The starting design is a 63-residue minibinder made of a short strand and two helices joined by a loop. It sits against a LytTR family transcriptional regulator from Pedobacter sp., and the target sequence may be just one domain of that protein. All structures and binding effects described here are computed predictions, not measurements.

Target sequence: MLFNKIYMNSIQLPGYANLTAIKLIVWLEGEANYTRVHYQDGTTTLVTKSLNHFEQYGHFVRVHRSIMVNSVYVHEFTSNKGRSGLLRLSTGTRVPVSRTHLPMVGSLFGVKQ

Starting design: QRTYRFTPEDTELLNQMLGLQLVLTGRSKVVGPPSPEERRAIMREYMRIRRARFRRVREANAQ

The binder's strand pairs with a target strand, with Arg2, Tyr4 and Phe6 making backbone hydrogen bonds to the target's Ser79, Phe77 and His75. The first helix runs from the target's Val72 and Phe109 to its N-terminal segment, Met1 to Met8. The second helix rests against the target's Met104, Leu108 and Val111.

In this model, Gln21Lys, in the first helix, appears to leave the binder far worse at binding the target. Gln21 makes a backbone hydrogen bond to the target's Ile6 and lies against Met8, whereas the lysine design cannot be placed reliably. A charge may be unwelcome beside these nonpolar residues, but that is only an inference. The starting design stays.

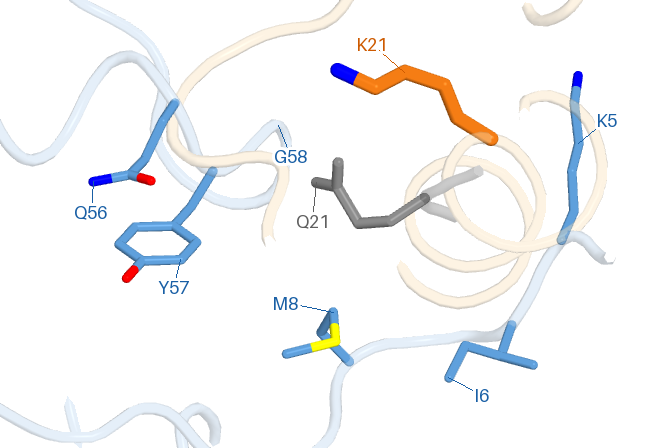
Gln21Lys is laid onto the earlier pose near the target's Ile6 and Met8, with the old side chain gray, the new one orange and target residues blue. These views use one predicted model apiece and draw its polar contacts as dashes; the discussion ignores those that don't recur across predictions.

The likely effect of Gly19Ile, also in the first helix, is that binding gets far stronger. Glycine offers only a backbone hydrogen bond to the target's Met8, while isoleucine nestles among Ile6, Tyr7, Gly58 and His59. Burying a nonpolar side chain there probably helps, although the pose also shifts and contacts change as far away as the binder's strand. This becomes the best design so far.

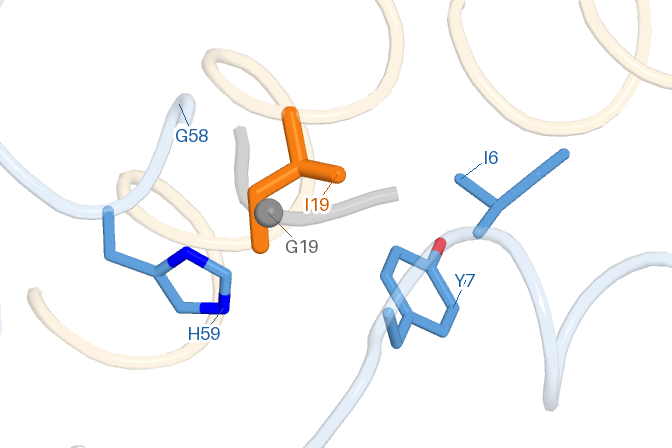
Gly19Ile is shown with the target's Ile6, Tyr7, Gly58 and His59.

Against the best design so far, the Asn61His design roughly ties on predicted affinity. The position lies near the end of the second helix, where neither side chain keeps hold of the target. The edit is not kept.

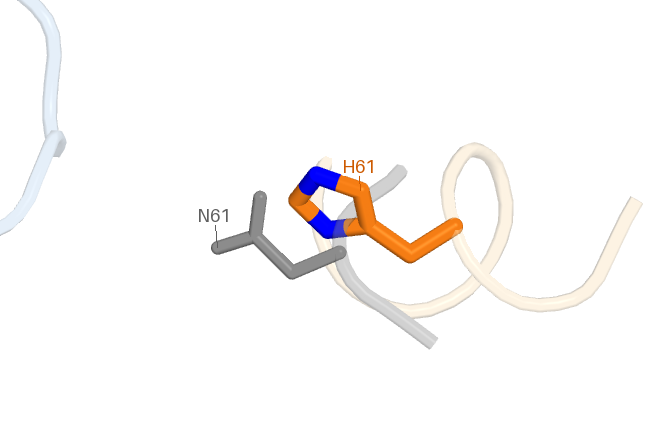
Asn61His is shown with no target residue close enough to draw.

In this model, Ile49Val appears to leave the binder no better or worse at binding. Both side chains only graze the target's Tyr7 from the second helix, so removing a carbon presumably costs little. Ile49 stays.

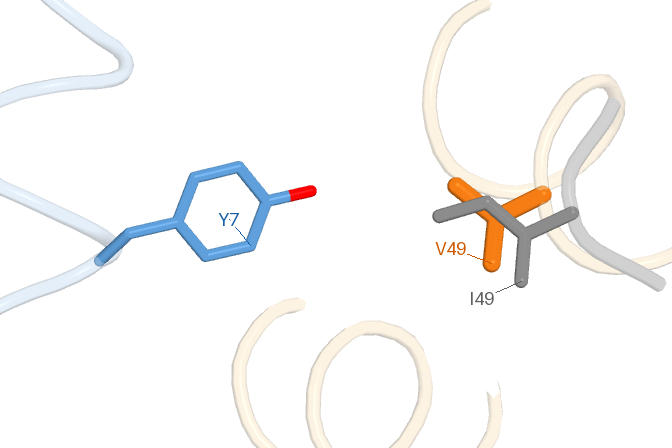
Ile49Val is shown with the target's Tyr7.

The likely effect of Leu14Thr, in the first helix, is that binding gets neither stronger nor weaker. Leucine touches the target's Ser71, Leu108 and Phe109, and the smaller, more polar threonine keeps Leu108 and Phe109. The binder's Asn15 and Leu18 gain contact with the target's His59, while the binder's Val30 leaves the target's Gln56 and Tyr57. These changes may offset each other, and the edit is set aside.

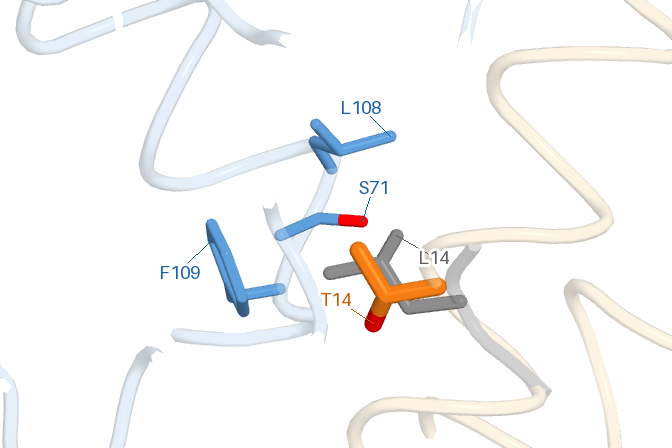
Leu14Thr is shown with the target's Ser71, Leu108 and Phe109.

Against the best design so far, the Lys29His design loses on predicted affinity. This loop lysine lies against the target's Gln56, and histidine keeps that contact and adds a hydrogen bond. The binder's neighbouring Val30 loses the target's Gln56 and Tyr57, but it also does so in Leu14Thr, so the contacts do not fully explain the result. Lys29 stays.

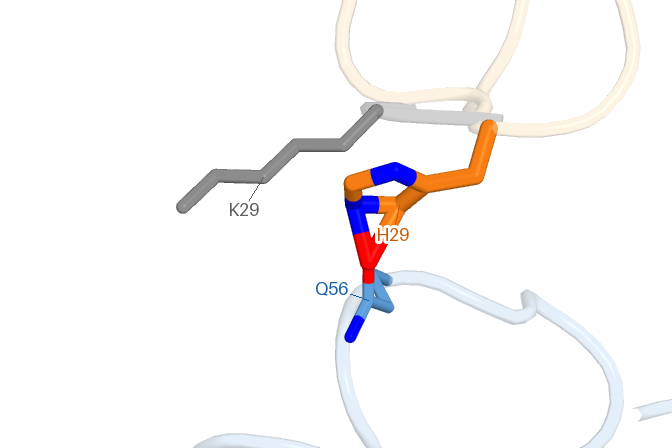
Lys29His is shown with the target's Gln56.

In this model, the loop edit Arg27Glu appears to leave binding about the same. Arginine forms a salt bridge with the target's Glu55, and glutamate makes no lasting contact. The bridge seems to contribute little, as is common for charge pairs exposed to water. The edit is not carried forward.

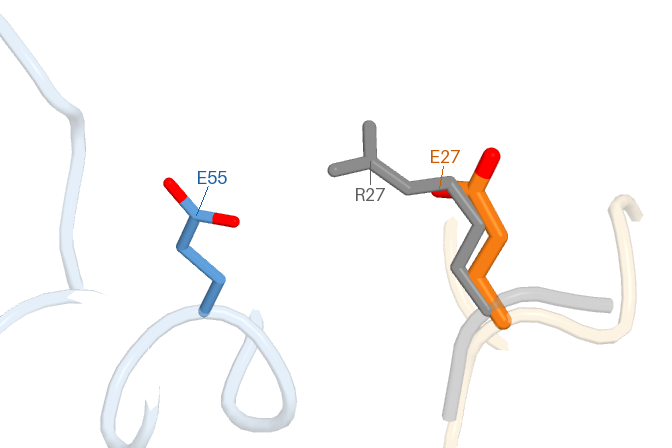
Arg27Glu is shown with the target's Glu55.

The likely effect of Lys29Arg is that binding hardly changes. Arginine rests against the target's Gln56 as lysine does. Taken with the histidine result, this suggests that a long, flexible, positive side chain suits the position better than a short ring. Lysine is retained.

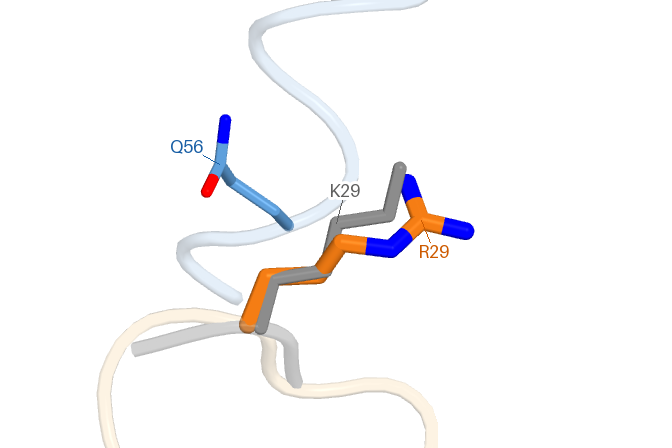
Lys29Arg is shown with the target's Gln56.

Against the best design so far, the Ile19His design loses on computed affinity. Histidine meets the same target residues, Ile6, Tyr7, Gly58 and His59, and adds a hydrogen bond to His59. That bond may not repay the cost of burying a polar ring where a branched hydrocarbon fits. Ile19 stays.

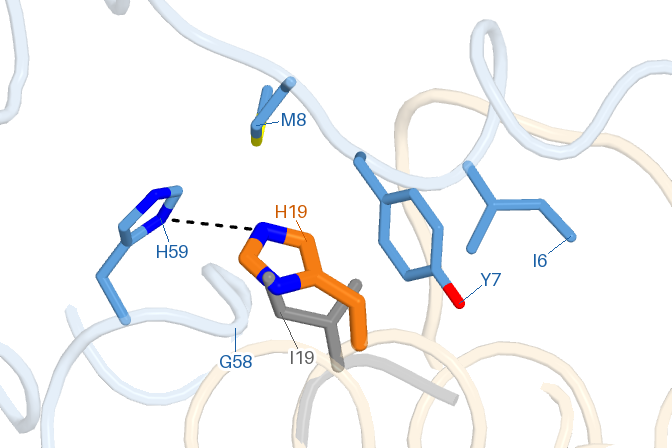
Ile19His is shown with the target's Ile6, Tyr7, Gly58 and His59.

In this model, Leu14Ala appears to leave the binder better at binding the target. Alanine gives up the target's Ser71 but still touches Leu108 and Phe109. As with threonine, the binder's Asn15 and Leu18 reach the target's His59, but now Leu18 also reaches Phe60 and the binder's Val30 keeps its contacts. Alanine may let the helix settle closer without threonine's polar, branched side chain, which suits helices less well. This becomes the best design so far, carrying Ala14 and Ile19.

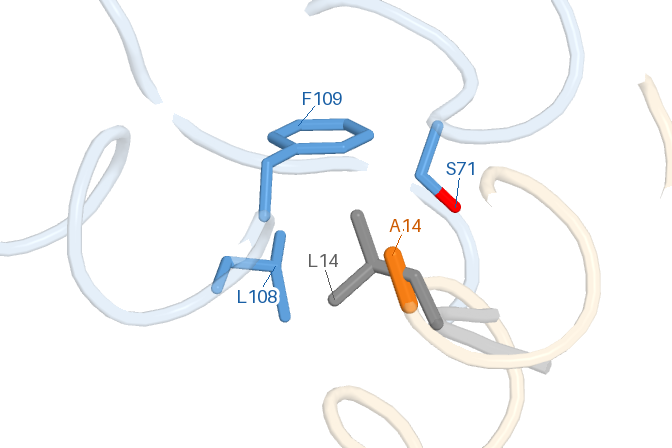
Leu14Ala is shown with the target's Ser71, Leu108 and Phe109.

The likely effect of Leu18Val, a turn further along the first helix, is that binding gets far weaker. Leucine sits among the target's His59, Phe60, Val61 and Leu108. Valine trades Phe60 for Gly58, and the binder's Ala14 loses the target's Leu108. Valine is probably too short to fill this largely nonpolar site, and its branching may also disturb the helix. Leu18 stays.

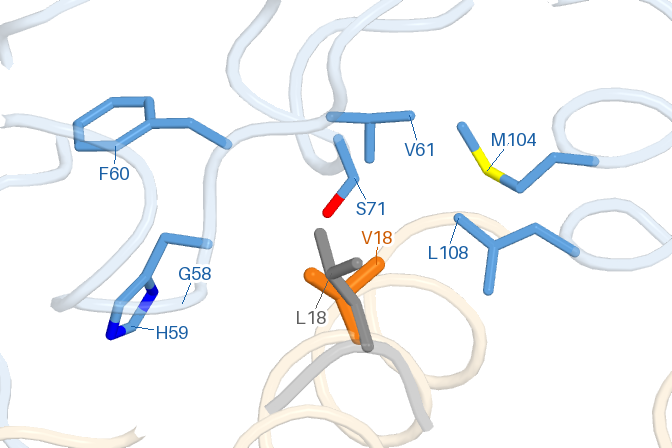
Leu18Val is shown with the target's Gly58, His59, Phe60, Val61 and Leu108.

Against the best design so far, the Leu22Gly design loses on predicted affinity. Leucine leans on the target's Gln56 and Tyr57, while glycine has no side chain to do so and may loosen the first helix. The hydrogen bond from the binder's Asn15 to the target's His59 also disappears. The edit is dropped.

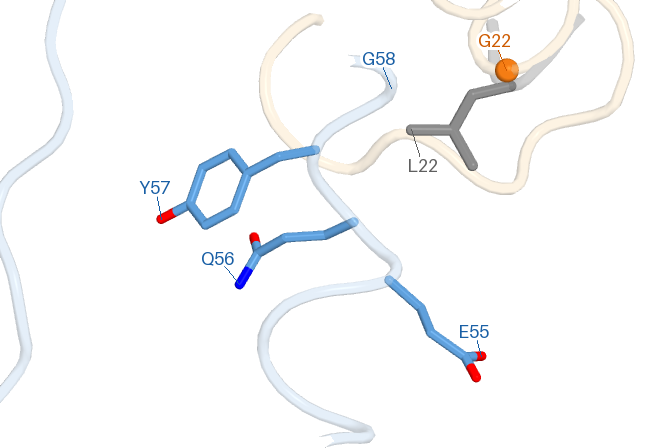
Leu22Gly is shown with the target's Glu55, Gln56, Tyr57 and Gly58.

In this model, Arg53Tyr, in the second helix, appears to improve binding. Both side chains hydrogen-bond to the backbone of the target's Leu108, but arginine lies against Phe109 and Gly110, whereas tyrosine lies against Leu108 itself. The ring plausibly offers a better nonpolar match while preserving the bond, though the binder's Tyr4 and Phe6 also rearrange their contacts. Tyr53 joins Ala14 and Ile19 in the best design so far.

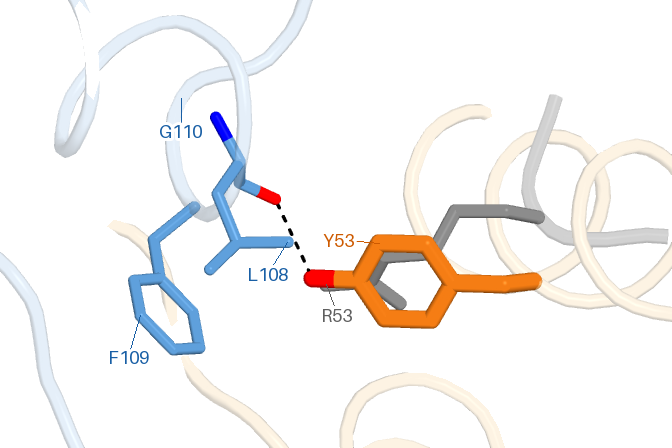
Arg53Tyr is shown with the target's Leu108, Phe109 and Gly110.

The likely effect of Glu12Arg, in the first helix, is that binding gets neither stronger nor weaker. Glutamate only brushes the target's Val72 and arginine finds no stable partner, so the charge reversal seems to fall outside the working interface. Glu12 stays.

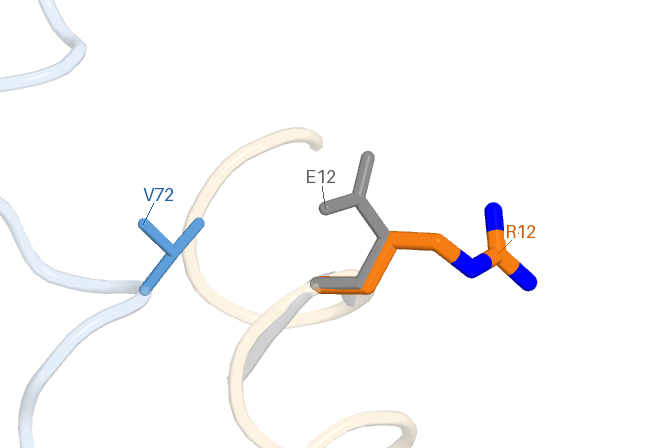
Glu12Arg is shown with the target's Val72.

Against the best design so far, the Arg2Lys design about ties on modelled affinity. This strand position bonds to the target's Ser79 through its backbone, which either residue can do. Arg2 is retained.

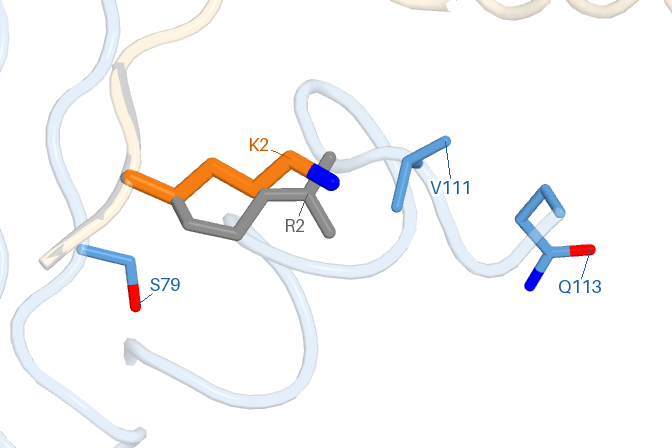
Arg2Lys is shown with the target's Ser79, Val111 and Gln113.

In this model, Glu12Lys appears to leave the binder no better or worse at binding. Like arginine, lysine gives up a glancing contact with the target's Val72 and gains nothing lasting. The edit is not kept.

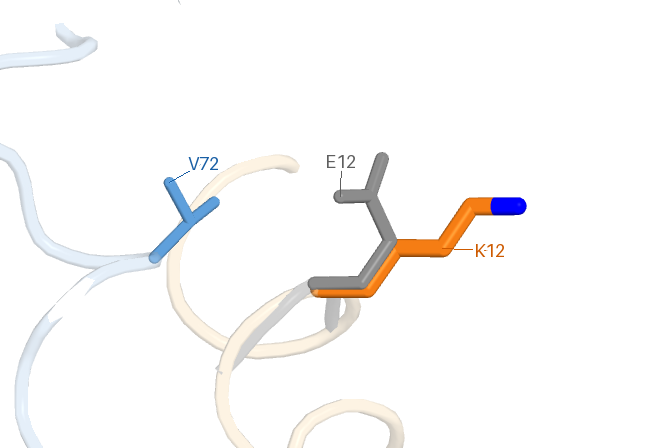
Glu12Lys is shown with the target's Val72.

The best design overall carries Leu14Ala, Gly19Ile and Arg53Tyr. It is predicted to bind far better than the starting design, and its interface is modelled with confidence.

Final design: QRTYRFTPEDTELANQMLILQLVLTGRSKVVGPPSPEERRAIMREYMRIRRAYFRRVREANAQ

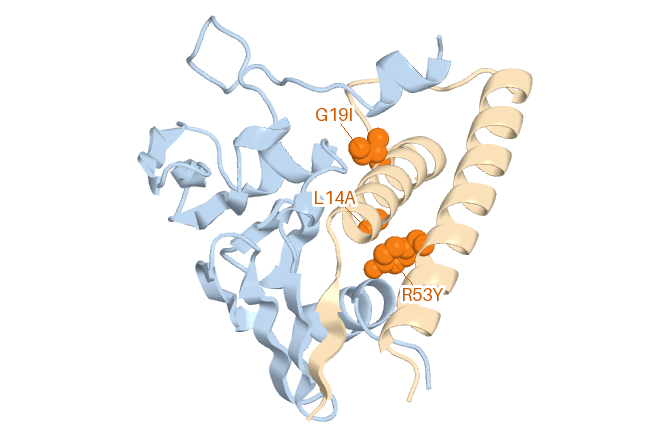
The final complex shows the target in pale blue and the binder in pale orange, with side chains that differ from the start as orange spheres.

The predictions favor a first helix with well-fitted nonpolar side chains. Binder position 19 does best with isoleucine, between the target's Ile6 and Tyr7 and its Gly58 and His59. Position 18 favors the reach of leucine beside the target's Leu108, and position 22 favors leucine against the target's Gln56 and Tyr57. At position 14, small alanine does better than either leucine or threonine. On the second helix, tyrosine is favored at position 53, where it both touches and hydrogen-bonds to the target's Leu108. The backbone pairing with the target's His75 to Ser79 is present in both the starting and final designs, though no edit tests its removal.

The predictions disfavor glycine or histidine at binder position 19, valine at 18, glycine at 22 and histidine at 29, where lysine and arginine serve about equally. Lysine at 21 is also disfavored, though it is tried only in the starting design. The edits tried at positions 2, 12, 27, 49 and 61 make little predicted difference. On this target, the fit of nonpolar side chains appears to matter more than an extra hydrogen bond or a salt bridge from the loop.